# Interface replacements in a minibinder against a bacterial MmcQ/YjbR family protein

The starting design is a 66-residue, three-helix minibinder modelled against a bacterial DNA-binding protein of the MmcQ/YjbR family. All structures and binding effects described here are computed predictions, not measurements.

Target sequence: MNTSQLRKFCDALPATTSRIALPPSNILVYSVGEKNFAWFKTSDPEKWRFSFRVSPDRFIELTDMPGIKPARYMSRFHWITIVDVRSMPEDYLKELVRWAYEKALSSLSKKQRIEILKIL

Starting binder sequence: MSIKELEKLLEEFIKESEEDGEPMTEDDVIEIFIAFGYYAEMDEEELKEVKELLEKFVEKIKELRQ

Here is the predicted structure of the unmutated complex.
Amino acid sequence: MNTSQLRKFCDALPATTSRIALPPSNILVYSVGEKNFAWFKTSDPEKWRFSFRVSPDRFIELTDMPGIKPARYMSRFHWITIVDVRSMPEDYLKELVRWAYEKALSSLSKKQRIEILKIL
Amino acid sequence: MSIKELEKLLEEFIKESEEDGEPMTEDDVIEIFIAFGYYAEMDEEELKEVKELLEKFVEKIKELRQ
């Protein structure tokens, strides 16, 4: 999937918002509640590189692949950077991003989850 | 992670980047804060402190590049 398709996928996750971090920065952040789960770098070098958290086991596997690296300084926290999202199988990338979203959602307080999901 | 722990990490990362000859950039600071700045356990004052700390380090990085 390309960057435009990935942005649409992220936007469609329930209660997700996006913003430019500290405008006028070049980082586009995706959040659920006040928890960030993914971001793009919108400028060169590595324009549209995409960063998000993965499980510890997936971190080891993914960062061994070409074009996927630990997010700088963040390796012990299992954040990865995909330099070119088009290199990833679409269904697998969606699975990874959904995990990061659900991880962020589960870390919100009960009050926050109730408010943003409007279901409980 | 506490705001005090985040500040300590950022100072360590800046020192490491200077020793390695690969300077930390404003994008690196912003991305680090994004990864750590919004935890479910933070109250409104802690979130405000994290945002203020982010501004501080972005300005520090700009100064170090001069």
């Amino acid at each position: 999937m390309n960057t435009s398709q990935l942005r649409k996928f992220c936007d469609a996750l329930p209660a997700t918002t996006s913003r430019i971090a500290l405008p006028p920065s070049n980082i586009l952040v995706y959040s659920v509640g006040e928890k960030n789960f993914a971001w793009f770098k919108t400028s060169d070098p590595e324009k549209w590189r995409f960063s998000f958290r993965v499980s510890p086991d997936r971190f080891i596997e993914l960062t061994d692949m070409p074009g996927i690296k630990p997010a700088r300084y963040m390796s012990r926290f299992h954040w990865i950077t995909i330099v070119d999202v088009r290199s990833m199988p679409e269904d697998y990338l969606k699975e990874l991003v959904r995990w990061a979203y659900e991880k962020a959602l589960s870390s919100l307080s009960k009050k926050q989850r109730i408010e943003i999901l409007k279901i409980l | 992670m506490s705001i005090k722990e985040l500040e300590k990490l950022l100072e360590e990362f800046i020192k490491e980047s200077e020793e390695d000859g690969e300077p930390m950039t404003e994008d690196d600071v912003i991305e680090i804060f994004i990864a750590f700045g919004y935890y479910a356990e933070m109250d409104e004052e802690e979130l405000k402190e994290v945002k203020e700390l982010l501004e501080k380090f972005v300005e520090k990085i700009k100064e170090l590049r001069q």

Binder helix 2 lies across the target's strands, with Glu31, Ile34 and Ala35 around target Trp39. Helix 1 and the following loop meet target Arg72 and Tyr73, while helix 3 touches target Leu22. Each mutant carries replacements in the current lead, the best-ranked binder so far.

## Helix 2 and its flanking loops

The mutant p.Asp27His with p.Tyr39Phe ranks about level with the starting design. In helix 2, His27 gives up a hydrogen bond to target Asn26, stays against Lys41 and adds Ile27. Binder Tyr39 only grazes target Lys35, whereas Phe39 meets target Leu22 and makes a backbone hydrogen bond to Arg19. Neither replacement is kept.

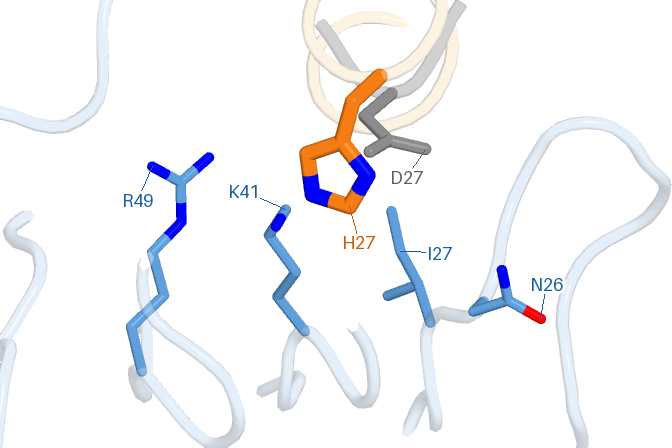
Replacement p.Asp27His near target Asn26, Ile27 and Lys41, with the old side chain gray, the new one orange and target residues blue. Each close-up shows one of several predicted models, with close polar atoms joined by dashes; the text follows the consensus of the predictions, so the two can differ.

Together, p.Glu22Asp and p.Ile34Leu are predicted to stabilize the complex, and both enter the current lead. Loop residue Asp22 keeps a backbone hydrogen bond to target Arg72 and adds a salt bridge. Leu34 still rests on target Ala21, Val29 and Trp39 but leaves Ile27. The binder also shifts, bringing its Tyr38 onto target Arg53 and Trp79, so the gain cannot be assigned to either replacement.

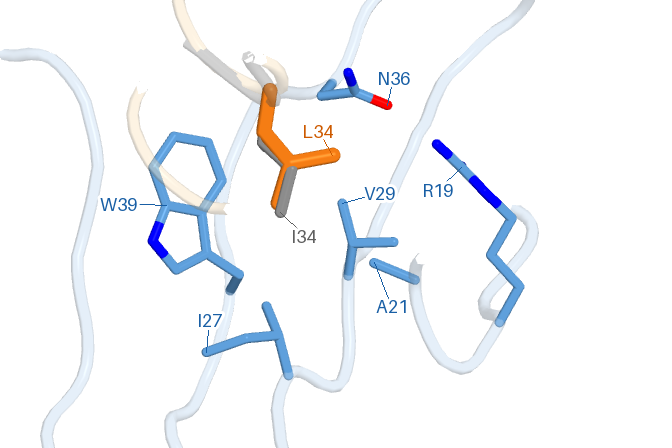
Replacement p.Ile34Leu among target Ala21, Val29, Asn36 and Trp39.

Combining p.Leu34Ala with p.Leu47Ala leaves the ranking essentially unchanged, and the current lead stands. Ala34 loses target Ala21 and Val29 but retains Trp39 and the backbone hydrogen bond to Asn36. Position 47, in helix 3, has no lasting target contact in either form. New packing of binder Ala35 against target Trp39 may help offset the shorter side chain.

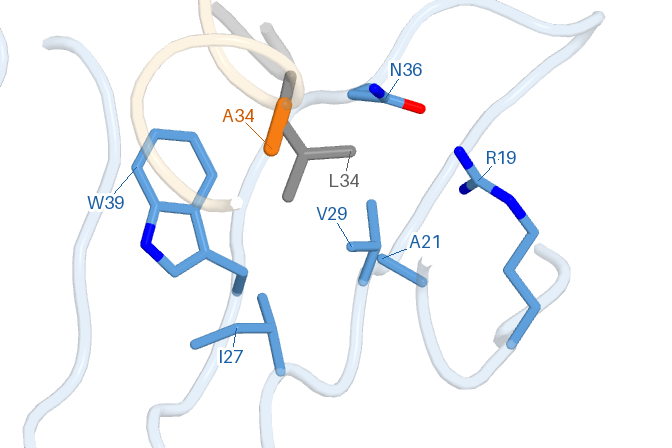
Replacement p.Leu34Ala beside target Ala21, Val29 and Trp39.

The single replacement p.Glu41Asp brings no clear predicted gain or loss and is not retained. In the loop after helix 2, either acid merely brushes target Lys35, which probably explains why shortening it matters little.

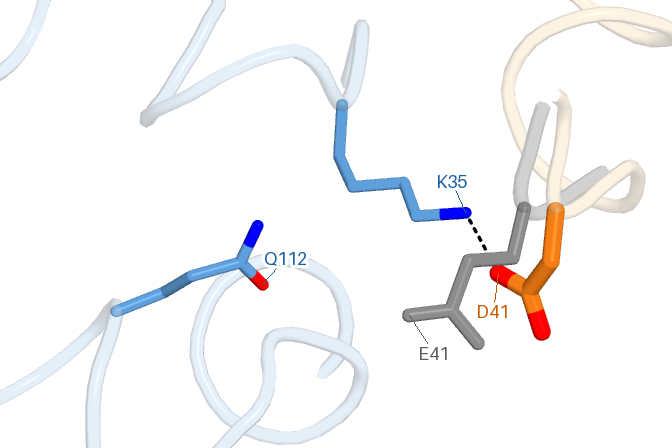
Replacement p.Glu41Asp with target Lys35 and Gln112.

Pairing p.Leu34Arg with p.Tyr38Ile produces a large predicted loss, and the mutant cannot be placed reliably on the target. Arginine would bring a long, charged chain to the nonpolar patch of target Ala21, Val29 and Trp39. Isoleucine lacks the ring and hydroxyl of binder Tyr38, which lies against target Trp79 and hydrogen-bonds to Arg53 and the backbone of Lys103 and Ala104. Either change could be responsible.

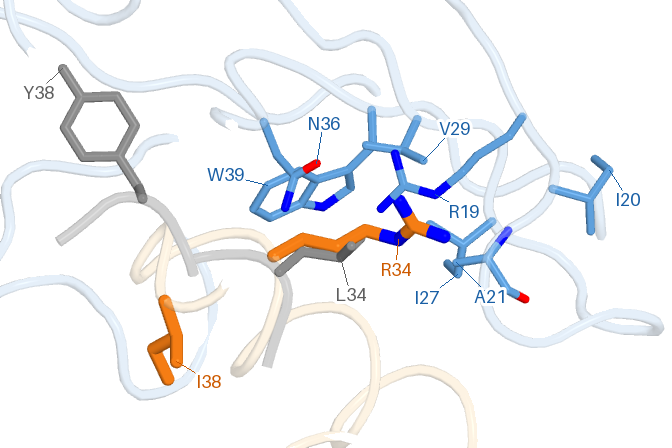
Replacements p.Tyr38Ile and p.Leu34Arg, overlaid on the earlier design's pose, with target Arg19, Val29, Asn36 and Trp39.

The mutant p.Pro23Asp with p.Leu34Trp ranks far worse than the current lead, and its binding mode is uncertain. Loop residue Pro23 makes only glancing contact with target Arg72, while Leu34 sits on target Ala21, Val29 and Trp39. Tryptophan may be too bulky there, although losing proline could also loosen the binder's loop.

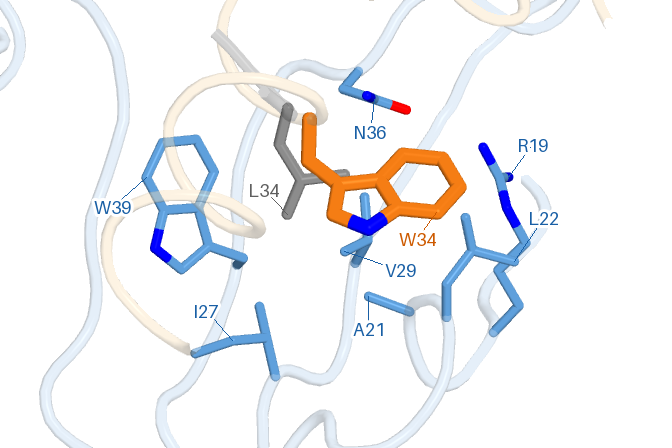
Replacement p.Leu34Trp among target Ala21, Ile27, Val29 and Trp39.

## The target's Arg72 loop and central strands

With p.Ser17Asp and p.Leu54Ala, the mutant ranks better and becomes the current lead. In helix 1, Ser17 scarcely reaches target Arg72 and Tyr73, whereas Asp17 forms a salt bridge with the arginine and hydrogen-bonds to the tyrosine. In helix 3, Ala54 largely withdraws from target Leu22, which binder Lys51 now contacts. The new charge pair is a plausible source of the gain.

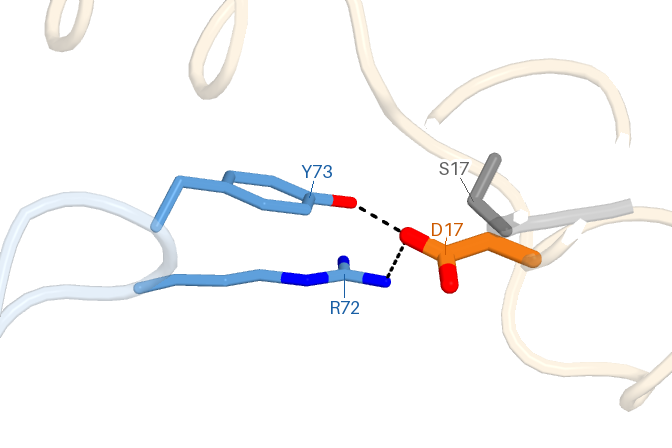
Replacement p.Ser17Asp beside target Arg72 and Tyr73.

The pair p.Asp22Trp and p.Leu34Lys is predicted to destabilize the complex severely, and no dependable bound arrangement emerges. Tryptophan cannot reproduce the salt bridge from binder Asp22 to target Arg72, and lysine would put a charge where Leu34 covers target Val29 and Trp39. The two possible costs cannot be separated.

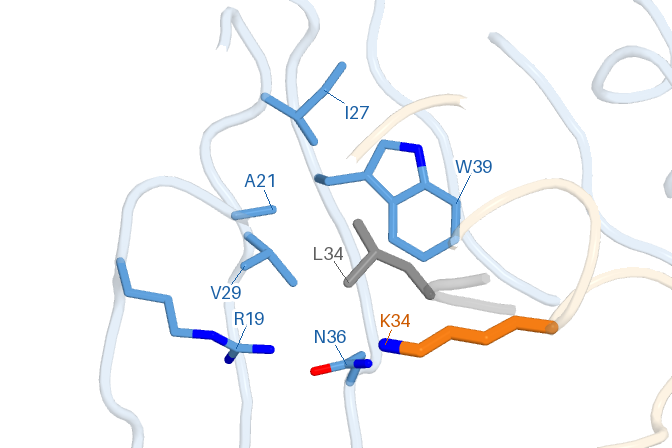
Replacement p.Leu34Lys, overlaid on the earlier design's pose, with target Ala21, Val29 and Trp39.

Introducing p.Phe13Ile and p.Pro23Gln gives a predicted loss. Ile13 in helix 1 touches target Tyr73 as phenylalanine does, and Gln23 even gains a backbone hydrogen bond to target Arg72. The contacts do not explain the result, though the aromatic ring or the rigid proline may matter.

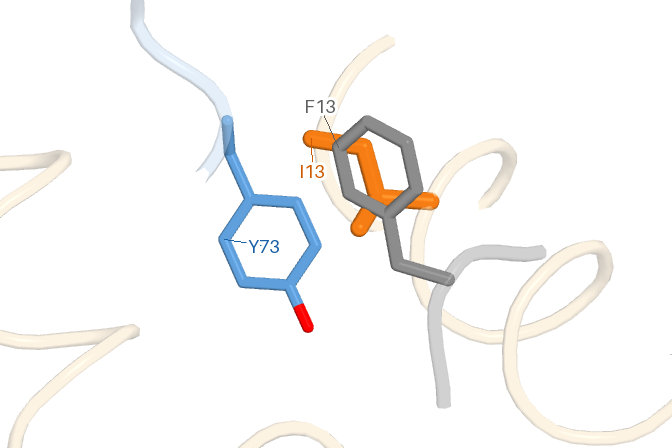
Replacement p.Phe13Ile next to target Tyr73.

The mutant carrying p.Leu9His and p.Glu31Leu ranks much worse. Leu31 preserves packing against target Ile27 and Trp39 but loses glutamate's hydrogen bond to Trp39 and its salt bridge with Arg49. Position 9, in helix 1, gives up only a marginal contact with target Arg76. The missing polar bonds are the likelier cause, although histidine could also disturb the binder's fold.

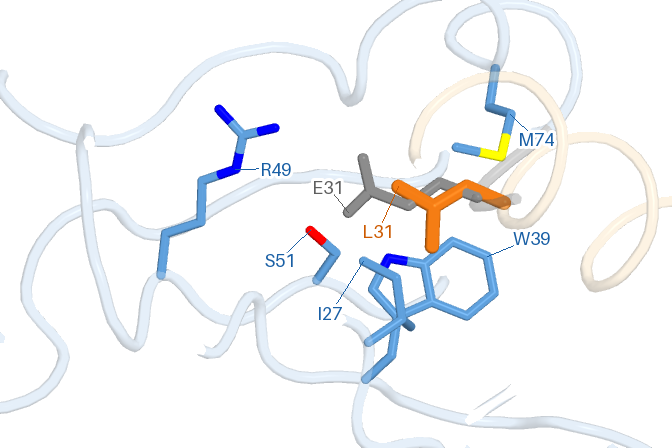
Replacement p.Glu31Leu with target Ile27, Trp39 and Arg49.

For p.Glu31Lys with p.Ala35Tyr, the predicted loss is large, and the binder's placement is unresolved. Lys31 would face target Arg49 with a like charge, probably turning attraction into repulsion. Tyr35 would add a large ring and a hydroxyl where alanine meets target Met74 and Trp79, but its own effect is unknown.

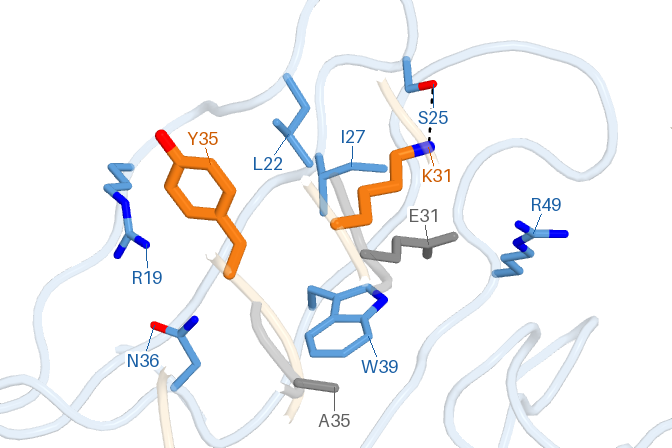
Replacements p.Glu31Lys and p.Ala35Tyr with target Ile27, Asn36, Trp39 and Arg49.

## The target's Arg53 surface and neighboring loop

Together, p.Asp28Glu and p.Tyr39Met are predicted to destabilize the complex strongly, leaving no trustworthy model of the new contacts. In the current lead, Asp28 forms a salt bridge with target Arg72, and Tyr39 hydrogen-bonds to target Arg53 and the backbone of Phe77. The longer acid may fit poorly, and methionine has no hydroxyl to maintain those hydrogen bonds.

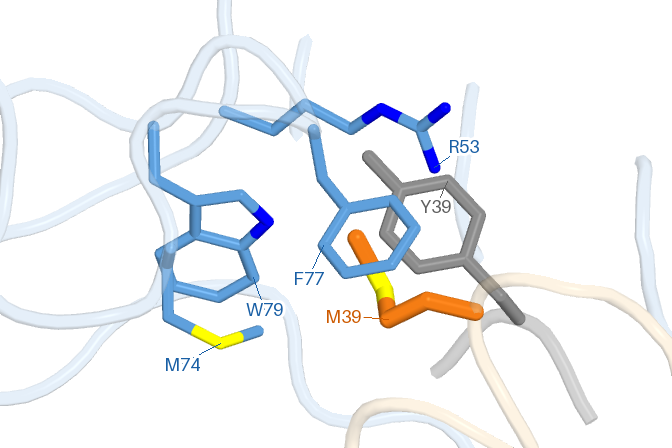
Replacement p.Tyr39Met near target Arg53, Met74, Phe77 and Trp79.

The combination of p.Tyr39Leu and p.Phe57Met ranks worse. Leu39 stays against target Phe77 but loses the hydrogen bond to its backbone and all contact with Arg53. Position 57, in helix 3, has no persistent target contact before or after. The loss may reflect an unpartnered target Arg53, altered packing within the binder, or both.

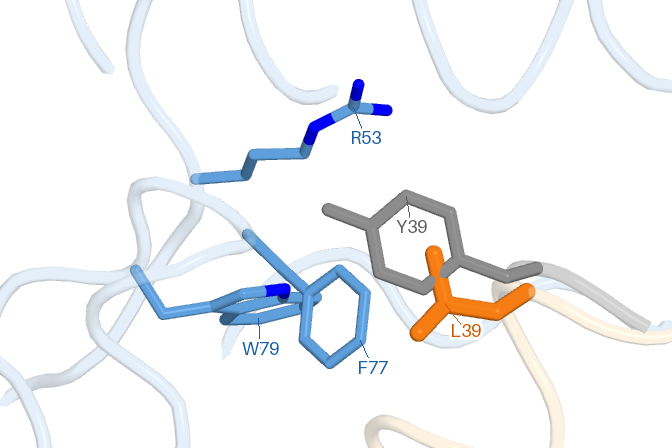
Replacement p.Tyr39Leu beside target Arg53, Phe77 and Trp79.

On its own, p.Asp17Asn causes a predicted loss. Asn17 retains the hydrogen bond and packing with target Tyr73, but the salt bridge to Arg72 disappears. Because the side chains are nearly identical in size, this comparison points to the negative charge as the useful feature. The current lead keeps Asp17.

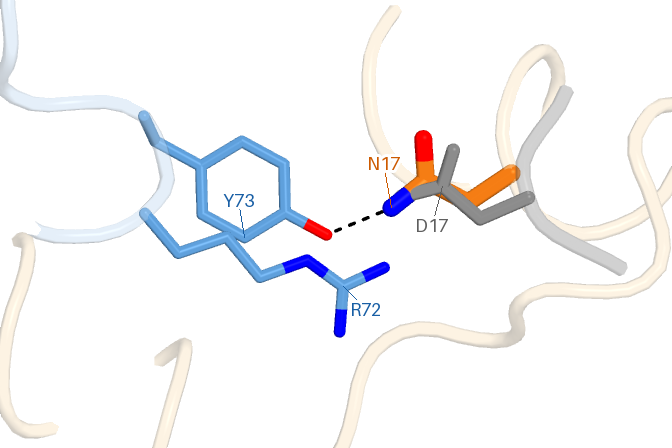
Replacement p.Asp17Asn with target Arg72 and Tyr73.

The mutant p.Ile32Val with p.Ala35Ser ranks on a par with the current lead and is not adopted. Val32 still touches target Tyr73, and Ser35 meets target Met74 and Trp79 as alanine does. These helix 2 positions appear to tolerate small changes that preserve their contacts.

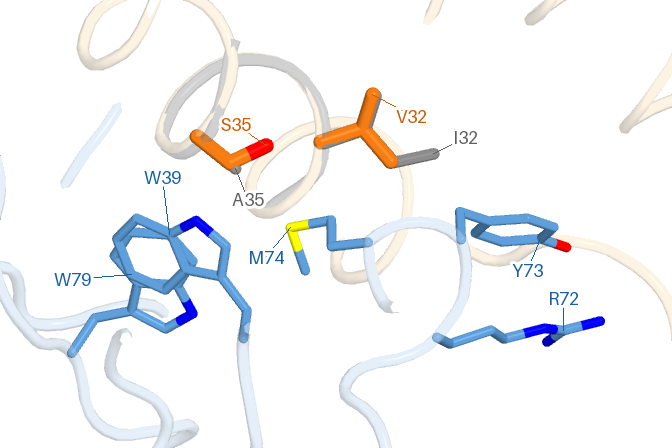
Replacements p.Ala35Ser and p.Ile32Val near target Tyr73, Met74 and Trp79.

With p.Tyr39Glu alone, predicted stability is about the same, so tyrosine stays. Glu39 remains against target Phe77 and exchanges tyrosine's hydrogen bonds for a salt bridge with target Arg53. The ring thus seems dispensable when another group engages the arginine.

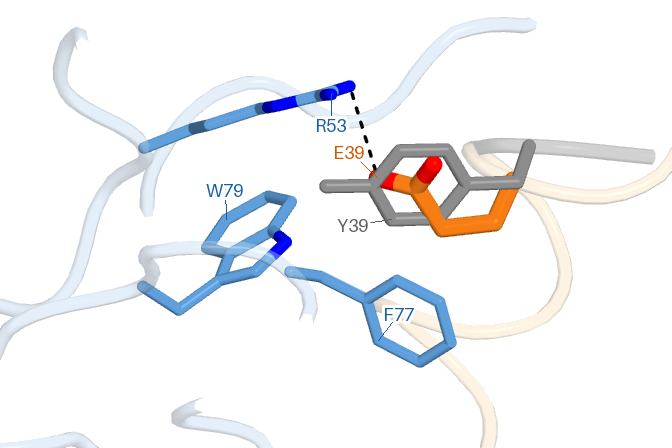
Replacement p.Tyr39Glu beside target Arg53, Phe77 and Trp79.

## Around target Asn36 and Trp79

Combining p.Tyr38Glu and p.Ala54Trp is predicted to destabilize the complex. Glu38 keeps target Trp79 and reaches Lys35 and the Asn36 backbone, but it loses tyrosine's packing against target Arg53, Lys103 and Ala104. Trp54 settles on target Leu22 as binder Lys51 leaves it. Helix 3 therefore mostly swaps contacts, suggesting, without proving, that the missing ring at position 38 is the greater cost.

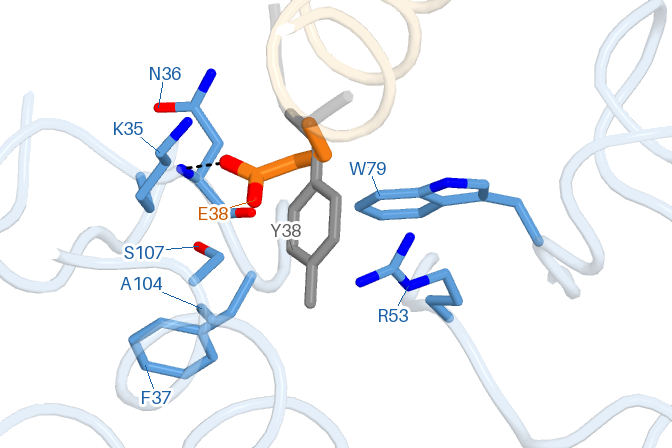
Replacement p.Tyr38Glu among target Lys35, Asn36, Arg53, Trp79 and Ala104.

The replacement p.Gly37Glu yields a predicted gain and joins the current lead. Gly37 hardly contacts target Lys35, whereas Glu37 forms a salt bridge with target Arg19 and a hydrogen bond to Asn36. These additions, perhaps aided by glutamate's greater preference for helices, appear to outweigh the lost contact between binder Ala35 and target Trp79.

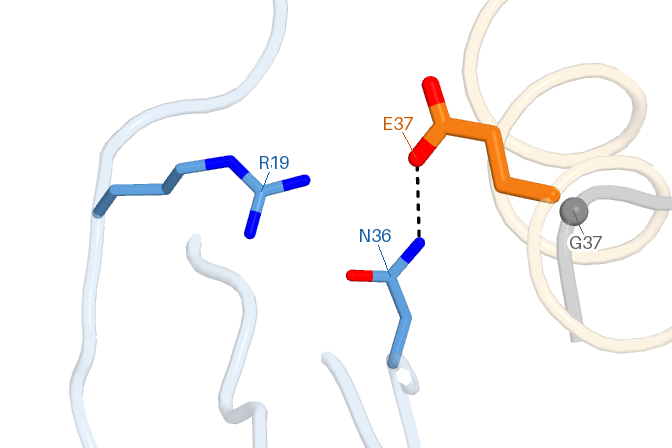
Replacement p.Gly37Glu with target Arg19 and Asn36.

The mutant p.Glu19Ala with p.Ala35Phe ranks better, and both replacements are carried forward. Position 19, in helix 1, has no consistent target contact either way. Ala35 touches only target Met74 in the current lead, while Phe35 extends across Met74, Phe77 and Trp79. Fuller coverage of this hydrophobic patch probably explains the gain, although neither replacement is tested alone. Bulk by itself is therefore unlikely to explain the earlier loss involving Tyr35.

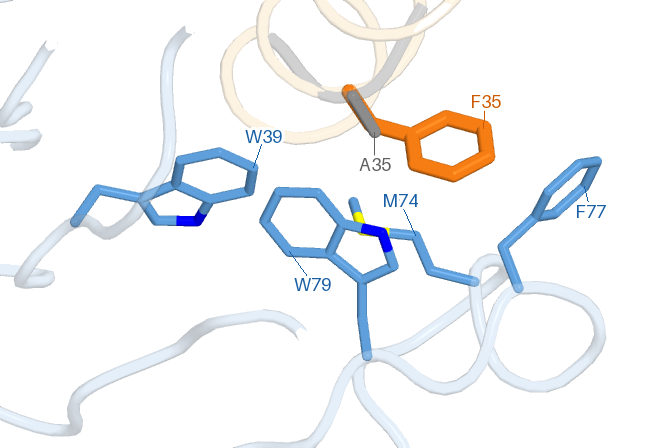
Replacement p.Ala35Phe among target Trp39, Met74, Phe77 and Trp79.

## The whole interface

The best design overall carries p.Ser17Asp, p.Glu19Ala, p.Glu22Asp, p.Ile34Leu, p.Ala35Phe, p.Gly37Glu and p.Leu54Ala. It ranks far better than the starting design, and its interface is predicted with confidence.

Final binder sequence: MSIKELEKLLEEFIKEDEADGDPMTEDDVIEIFLFFEYYAEMDEEELKEVKELAEKFVEKIKELRQ

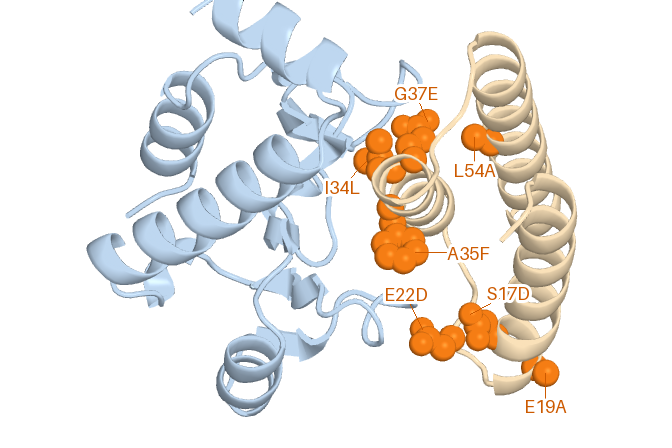
The final complex, with the target pale blue, the binder pale orange and side chains that differ from the start as orange spheres.

The predictions favor a binder that surrounds a hydrophobic helix face with acids matched to the target's basic residues. Aspartates at binder positions 17, 22 and 28 gather around target Arg72, with the clearest evidence for charge at position 17. Binder Glu31 pairs with target Arg49, and Asp27 with target Lys41. Glutamate is also favored at position 37, where the final model retains the hydrogen bond to target Asn36 but not the Arg19 salt bridge.

For packing, the predictions favor a small or medium aliphatic residue at binder position 34 against target Trp39, phenylalanine at 35 against target Met74, Phe77 and Trp79, and tyrosine at 38 across target Arg53 and Trp79. Position 39 accepts tyrosine or glutamate, and binder Phe13 is best retained beside target Tyr73.

The changes to avoid are neutralizing Asp17, removing or reversing the charge of Glu31, placing a basic residue or tryptophan at 34, removing the ring at 38, and using leucine or methionine at 39. All but the first of these cautions rest on paired replacements, so their individual predicted costs remain uncertain.